Antibody mutations against a Nudix hydrolase domain

A helix-borne phenylalanine, with a glutamate beside it, marked the site on this target, a Nudix hydrolase domain-containing protein from the Patescibacteria group. Structures and outcomes alike were computed, and no affinity was measured.

Target sequence: MSKFQKIESIGIVLLNAQNKVLVVFKKMTRVWEYPQGTREVNEDPLETLKREVAEETNIKNFRLVKDFCKKTYYRFSRDKELFDKTVTYFLGMTNEEVKLSEEHEQYRWCSFEEANRLFRHENHKKVLEAVVKRLGQPLIYLD

Starting antibody Fv: VH: QVQLVQSGAEVKKPGSSVKVSCKVSGGSIKDHFYNWVRQAPGQGLEWMGRIFPLFKLTNYAQKFQGRVTITADESTSTAYMELSSLRSEDTAVYYCARLEFETRTLIWGQGTMVTVSS VL: DIQMTQSPSSLSASVGDRVTITCQASQDIRKAVNWYQHKPGKAPNLLISDASSLQTGVPSRFSGSGSGTHFTFTISSLQPEDIATYYCQHVFNLFVLTFGQGTKLEIK

Co-folded model of the target and the binder:
């Protein structure tokens, strides 16, 4: 019988100059989440990240924090198919403003407390906690 | 405007514990780092540890590991530092300090004098 | 861990003198240095942020400069109320508050 189909996605926790977290409201799923997207064939994670962030938010310039990579795993079913999804999260800083694509209903720059309240899934909350732990270490950026 | 108001001076005997409070006004306590720093007579500023209340994440300086406990009560907007097994060298002024990420600066409490003597 | 080495450890000067205190970081921290004034019985008072940015309400006789590993704090004309201990602090890493050893400033 069929095994779980694998989906690999790349996501980002974006912080602005006020240390607010960017969360986006996905129209299809009706949940608040971090910006994320599915990795395309032969695309490295940074290429995926730049593409997805720009598509969802029109943010073109951000700096990635070195030595932050948080993976989450979950399974779901859709249209009688089983999926095994991995999302790899990076941490980035930006001073740019958001301009949503037509496919998104809302975005918010949230405090950590607000973001934690908005997230339904424990995986998103665990990523947020990992970010706070990472902010407890020296910040070195990838150039 | 955020202010940190600490509990009053204490005199303690060796071997006992002290718990210093730091009440926060003018904002949420949950999503800020609250640090504890002390200064013994004739010494410099010494970091003891911190808490991030939303996740109850604590970090302690190795020197104080096992003797210090830092907590927060979100309902009263109050952070606490408890130091156990007190010694005479623990005589110091104890400060709480909130980290402001935007400015990379600290907001300080007024300090709490703790005297450990027989 | 980033260490901050402050010098001198103490300093005696006359009113009107130019006073210079230095701080050396164990690695390149760009401009991530704050300078504090600490008087007995008071909380530490921030004077300079980001190596050179003077805080609101701080007299213009206070200044800071430097980048990388070497930082300088200056009082252009010492006043009697400037008796205090001065600390540098790196803010390159925001999770362990690391201060220089302090410079005790006295008036002759």
């Amino acid at each position: 019988m069929s095994k779980f189909q694998k989906i690999e996605s790349i996501g980002i926790v974006l912080l602005n100059a006020q240390n607010k977290v960017l969360v986006v409201f996905k129209k299809m799923t009706r949940v608040w989440e971090y910006p994320q997207g599915t990795r395309e064939v032969n695309e490295d994670p940074l290429e995926t990240l730049k593409r997805e962030v720009a598509e969802e938010t029109n943010i073109k310039n951000f700096r990635l924090v070195k030595d932050f990579c948080k993976k989450t795993y979950y399974r779901f079913s859709r249209d009688k198919e089983l999926f095994d999804k991995t999302v790899t999260y990076f941490l980035g800083m930006t001073n740019e403003e958001v301009k949503l694509s037509e496919e998104h209903e809302q975005y918010r720059w949230c405090s950590f407390e607000e973001a934690n309240r908005l997230f339904r899934h424990e995986n998103h909350k665990k990523v947020l906690e990992a970010v706070v732990k990472r902010l407890g270490q020296p910040l070195i950026y990838l150039d | 405007q955020v202010q940190l108001v600490q509990s009053g001076a204490e005199v303690k005997k060796p071997g006992s514990s002290v718990k210093v409070s730091c009440k926060v006004s003018g904002g949420s306590i949950k999503d800020h780092f609250y640090n504890w720093v002390r200064q013994a007579p004739g010494q410099g500023l010494e970091w003891m540890g911190r808490i991030f209340p939303l996740f109850k994440l604590t970090n302690y300086a190795q020197k104080f590991q096992g003797r210090v406990t830092i907590t927060a009560d979100e309902s009263t907007s109050t952070a606490y530092m408890e130091l156990s097994s007190l010694r005479s060298e623990d005589t110091a002024v104890y400060y709480c300090a909130r980290l402001e990420f935007e400015t990379r600066t600290l907001i300080w409490g007024q300090g709490t004098m703790v005297t450990v003597s027989s | 861990d980033i260490q901050m080495t402050q010098s001198p450890s103490s300093l005696s000067a006359s009113v009107g003198d130019r006073v210079t205190i230095t701080c050396q970081a164990s690695q390149d921290i760009r401009k991530a240095v704050n300078w504090y004034q600490h008087k007995p019985g008071k909380a530490p008072n921030l004077l300079i942020s980001d190596a050179s940015s003077l805080q609101t309400g701080v007299p213009s006789r206070f200044s800071g400069s430097g980048s990388g590993t070497h930082f300088t704090f200056t009082i252009s004309s010492l006043q009697p109320e400037d008796i205090a201990t001065y600390y540098c602090q790196h803010v390159f890493n925001l999770f362990v508050l690391t201060f220089g050893q302090g410079t005790k400033l006295e008036i002759k």

Antibody residues carry H: or L: for the heavy or light chain and are numbered sequentially along each; target residues have no prefix. Initially, H:Asp31, H:Phe52 and H:Leu54 gathered around that phenylalanine, Phe112. H:Phe55 and H:Leu57 lay along the helix bearing Val132, while CDR-L3 reached Gly136 and Pro138. Each trial was made from and compared with the parent, the best design so far.

In trial 1, the predicted effect of H:p.Phe52Arg + H:p.Leu57Trp + L:p.Phe95Tyr was a large reduction in binding. The variant could not be placed reliably. H:Phe52 had rested against Phe112 and Val132, a nonpolar surface probably ill suited to arginine, though the other mutations may have contributed.

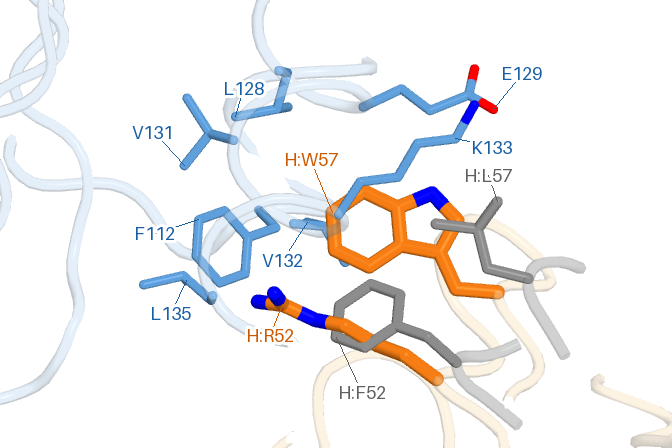
H:p.Phe52Arg + H:p.Leu57Trp laid onto the parent's pose near Phe112, Val132 and Lys133, with old side chains gray, new ones orange and target residues blue. Throughout, dashed lines are the polar contacts of just the one model drawn; the text follows the consensus of the predictions, so the two can differ.

In trial 2, the H:p.Lys30Ser variant had a stronger modelled interaction and became the parent. Serine gave up lysine's salt bridge to Glu113 but still touched that residue. H:Leu54 gained contact with Asn116 and L:Leu94 with Gly136, suggesting that the shorter side chain let the antibody settle differently.

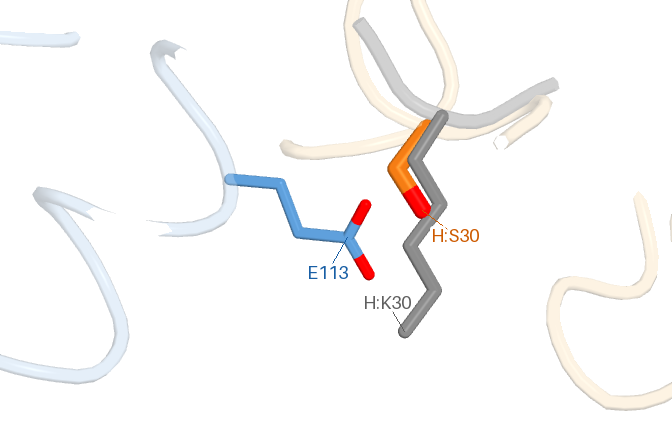
H:p.Lys30Ser beside Glu113.

Taken together, H:p.Ser30Arg + H:p.Asp31Met + L:p.Asn93Tyr in trial 3 appeared to disfavor predicted binding strongly. No dependable pose emerged. H:Asp31 had hydrogen-bonded to Ser111 and the backbone of Phe112 and Glu113. Aspartate suits the exposed amides at a helix's start, a role methionine cannot fill, so this was one plausible cause.

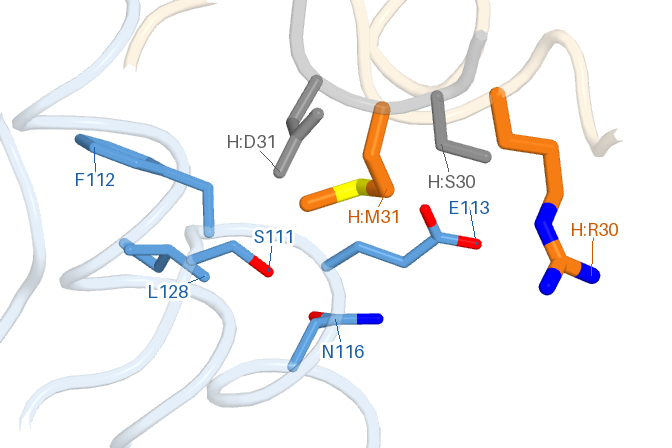
H:p.Ser30Arg + H:p.Asp31Met near Ser111, Phe112 and Glu113.

The effect of H:p.Arg104Gln in trial 4 was a large drop in computed binding. Arginine had hydrogen-bonded to the Leu135 backbone, whereas glutamine found no lasting partner. The pose shifted, and L:Leu94 lost its packing and backbone hydrogen bond with Gly136. In this parent, arginine's reach apparently helped hold the antibody at the helix's end.

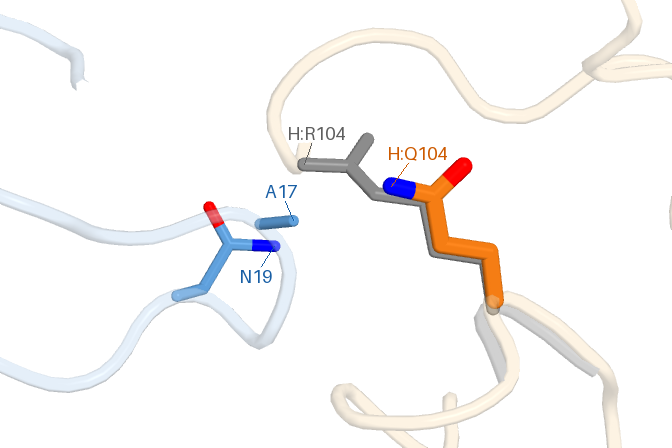
H:p.Arg104Gln near Ala17 and Asn19, with the parent laid onto the new pose.

With H:p.Leu54Asn + H:p.Leu57His + H:p.Arg104Ser in trial 5, the predicted interaction was greatly weakened, and the binding geometry was uncertain. Polar residues replaced the leucines that had met Phe112 and Lys133, and the arginine bonded to Leu135 was also gone. Any of these losses could have mattered.

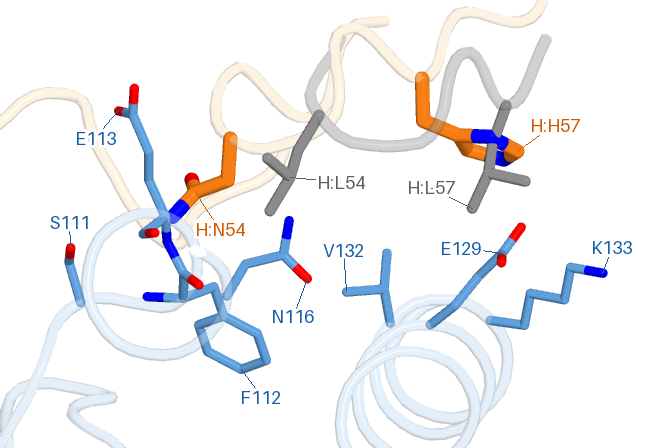
H:p.Leu54Asn + H:p.Leu57His near Phe112, Asn116 and Lys133.

As a pair, H:p.Phe52Leu + H:p.Leu54Phe in trial 6 appeared highly unfavorable to modelled binding, yielding no convincing complex. Both positions had touched Phe112. Because the swap preserved overall hydrophobicity, the placement of ring and branched chain probably mattered.

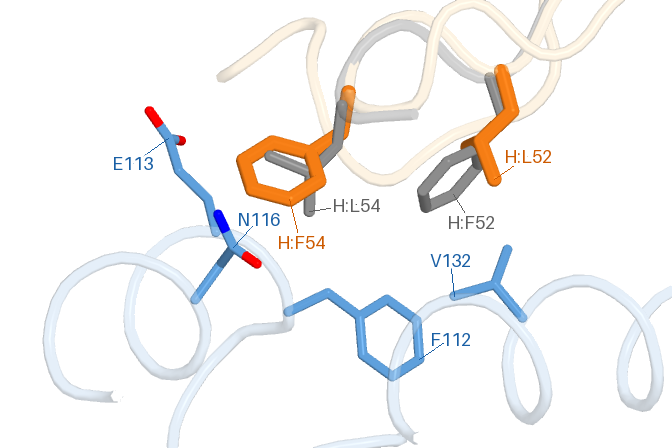
H:p.Phe52Leu + H:p.Leu54Phe beside Phe112 and Val132.

In trial 7, the effect of H:p.Glu102Leu + H:p.Arg104Asn was an improvement in predicted binding, and both were carried forward. Glutamate had only grazed Ala17, Gln18 and Asn19; leucine settled against Ala17 and Asn19. Asparagine traded arginine's Leu135 hydrogen bond for contact with Pro138. Leucine is easier to bury than a carboxylate, which may have helped, but neither mutation was tested alone.

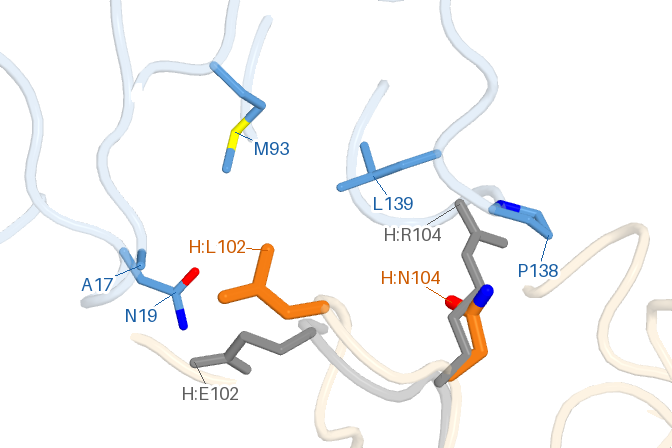
H:p.Glu102Leu + H:p.Arg104Asn near Ala17, Asn19, Met93 and Pro138, with the parent laid onto the new pose.

In the H:p.Leu57Ile + H:p.Asn104Gln variant of trial 8, the computed interaction was weakened. Isoleucine kept Lys133 but exchanged Glu129 for Val132, while glutamine left Pro138 and merely brushed Leu139. The losses may have outweighed gains elsewhere, including a restored hydrogen bond between H:Asp31 and Ser111.

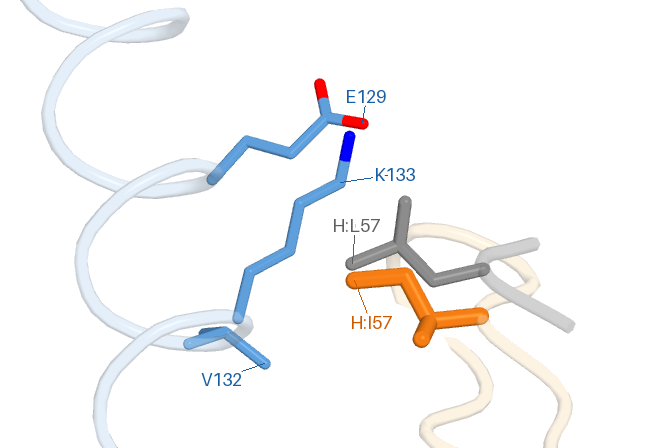
H:p.Leu57Ile beside Glu129, Val132 and Lys133.

Taken jointly, H:p.Phe55Val + L:p.Leu94Phe in trial 9 appeared to hurt predicted binding severely, leaving no trustworthy pose. H:Phe55 had spanned Asn116, Leu128, Glu129 and Val132, a surface probably too broad for valine. A ring at L:94 might also have crowded Gly136 and Gln137, where leucine had sat.

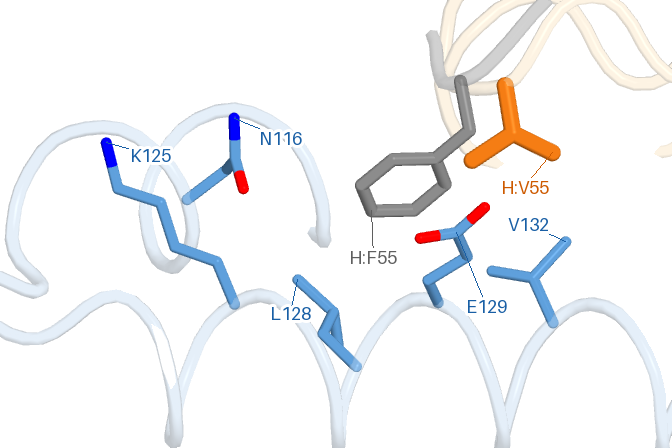
H:p.Phe55Val near Asn116, Leu128, Glu129 and Val132.

Judged against the parent, the modelled effect of H:p.Asn104Gln + L:p.Val91Leu in trial 10 was about neutral, and neither was kept. Glutamine replaced packing against Pro138 with glancing contacts nearby. Leucine, like valine before it, only skimmed this loop, so the extra length seemed to add little.

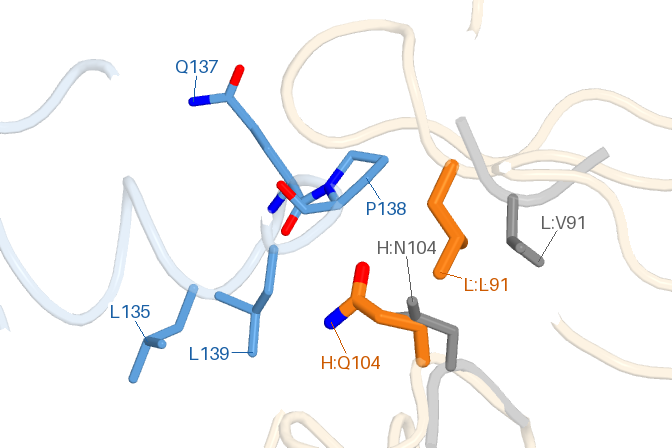
H:p.Asn104Gln + L:p.Val91Leu near Leu135, Gln137, Pro138 and Leu139.

In trial 11, with H:p.Phe52Ile + L:p.Val91Tyr + L:p.Leu94Ile, the predicted interaction was much weaker and its geometry unresolved. The ring against Phe112 and Val132 had again been removed, although added bulk near Pro138 or altered branching near Gly136 could also have been responsible.

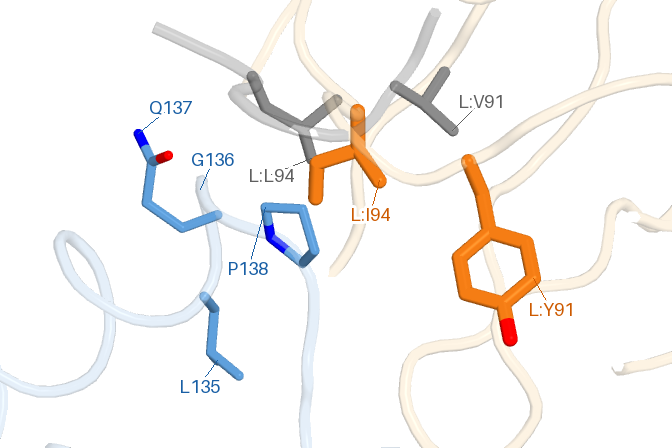
L:p.Val91Tyr + L:p.Leu94Ile near Gly136, Gln137 and Pro138.

In combination, H:p.Asp31Thr + L:p.Phe92Ala in trial 12 appeared to disfavor computed binding. Threonine removed a negative charge near Glu113 but lost the hydrogen bond to its backbone. That bond may have been worth more than the relief from repulsion. L:92 had only faint target contacts before and after, though its role was not isolated.

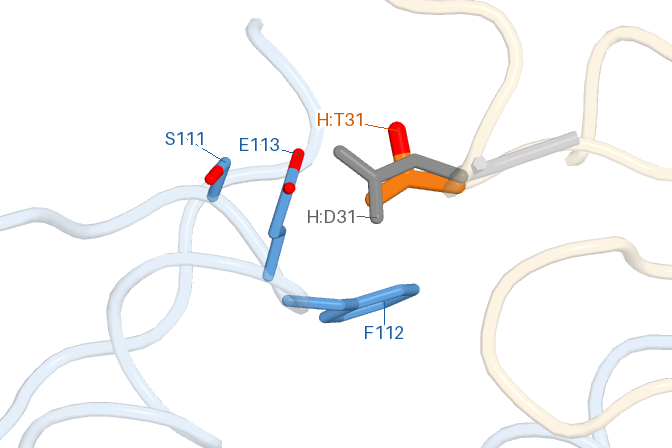
H:p.Asp31Thr beside Ser111, Phe112 and Glu113.

The predicted effect of L:p.Val91Leu + L:p.Leu94Asn + L:p.Phe95Asn in trial 13 was an improvement, making this the parent. L:Leu91 now pressed against Pro138, while the asparagines let go of Gly136 and Gln137. The same leucine had brought no net gain in trial 10, so it may have needed these neighbors; the contacts explained the result only partly.

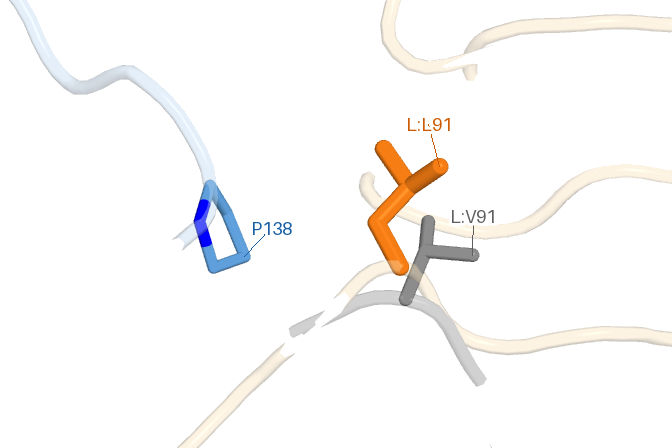
L:p.Val91Leu beside Pro138.

In the H:p.Leu57Ile + H:p.Asn104Gln + L:p.Ala32Asn variant of trial 14, the modelled interaction was strengthened, and all three were retained. H:Gln104 packed against Pro138, L:Asn32 lightly touched it, and H:Ile57 kept Lys133 but left Glu129. H:Asp31 gained a hydrogen bond to the Phe112 backbone, while CDR-H3 lost its packing with Asn19 and L:Leu91 with Pro138. The same heavy-chain pair had fared worse in trial 8, so L:Asn32, the altered CDR-L3, or both probably made the difference.

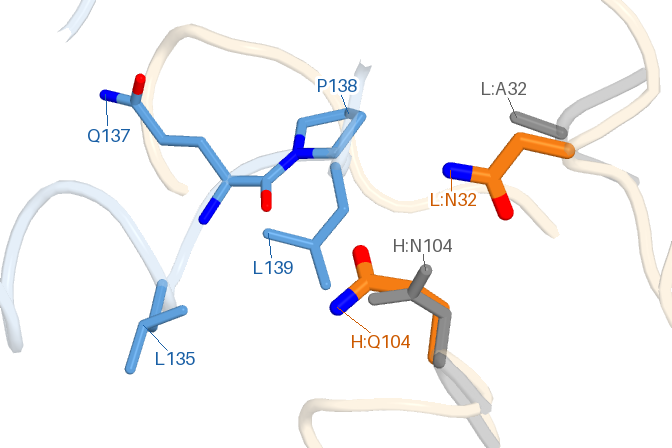
H:p.Asn104Gln + L:p.Ala32Asn near Gln137, Pro138 and Leu139.

As a set, H:p.Ile57Leu + H:p.Phe101Leu + L:p.Asn95Asp in trial 15 appeared to disfavor predicted binding. H:Leu57 regained Glu129, H:Leu101 kept Phe112 and Leu135 while adding Asn19, and L:Asp95 stayed peripheral. H:Asp31 traded its Phe112 backbone bond for one to Ser111, and H:Gln104 bonded to the Leu135 backbone. These changes, mostly gains, did not explain the decline.

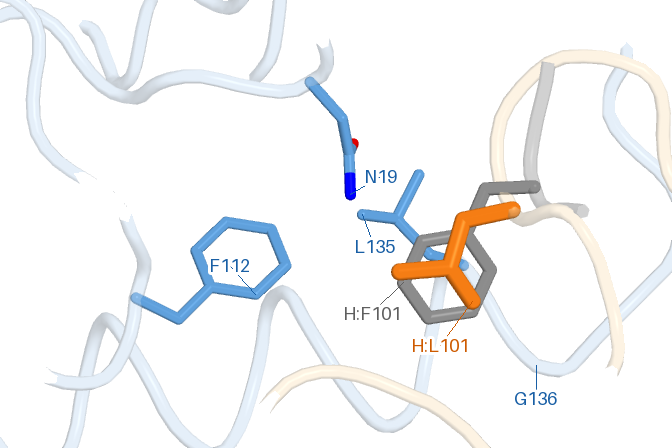
H:p.Phe101Leu near Asn19, Phe112 and Leu135.

In trial 16, the effect of H:p.Asp31Ser + H:p.Phe55Lys + H:p.Gln104Asp was a large reduction in computed binding, with no credible pose. The backbone-bonding aspartate was gone, and charges replaced the ring against Leu128 and Val132 and the amide against Pro138. Each change was plausibly costly.

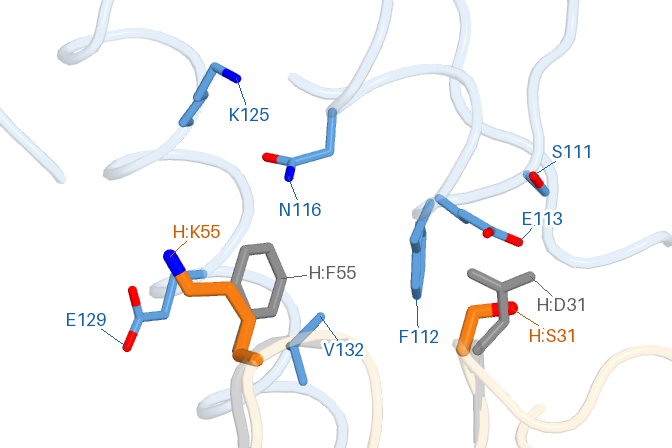
H:p.Asp31Ser + H:p.Phe55Lys laid onto the parent's pose near Phe112, Glu113, Glu129 and Val132.

The best design came from trial 14 and was predicted to bind far better than the start, with a confidently modelled interface. It carried H:p.Lys30Ser + H:p.Leu57Ile + H:p.Glu102Leu + H:p.Arg104Gln + L:p.Ala32Asn + L:p.Val91Leu + L:p.Leu94Asn + L:p.Phe95Asn.

Final sequence: VH: QVQLVQSGAEVKKPGSSVKVSCKVSGGSISDHFYNWVRQAPGQGLEWMGRIFPLFKITNYAQKFQGRVTITADESTSTAYMELSSLRSEDTAVYYCARLEFLTQTLIWGQGTMVTVSS VL: DIQMTQSPSSLSASVGDRVTITCQASQDIRKNVNWYQHKPGKAPNLLISDASSLQTGVPSRFSGSGSGTHFTFTISSLQPEDIATYYCQHLFNNNVLTFGQGTKLEIK

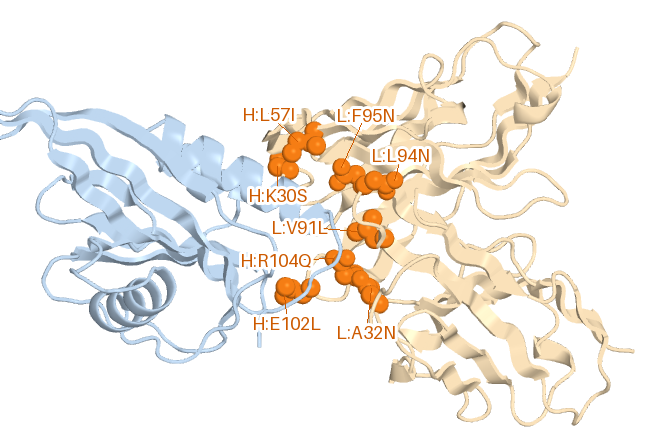
The final complex, with the target pale blue, the antibody pale orange and side chains differing from the start as orange spheres.

Overall, the predictions favored a hydrophobic heavy-chain surface over Phe112, Leu128, Val132 and Leu135, built from H:Phe33, H:Phe52, H:Leu54, H:Phe55 and H:Phe101. Beside Glu113 they favored a small serine at H:30, the only gain isolated to one mutation, and a backbone-bonding aspartate at H:31. Aliphatic side chains suited H:57 against Lys133, H:102 against Ala17 and Met93, and L:91 near Gln137, while L:94 and L:95 could be polar. A neutral amide at H:104 suited Pro138, but only alongside other mutations; glutamine replacing arginine alone was very costly. The predictions argued against removing the rings at H:52 and H:55, replacing H:Asp31, or putting charge on the hydrophobic patch, although those warnings all came from combined mutations.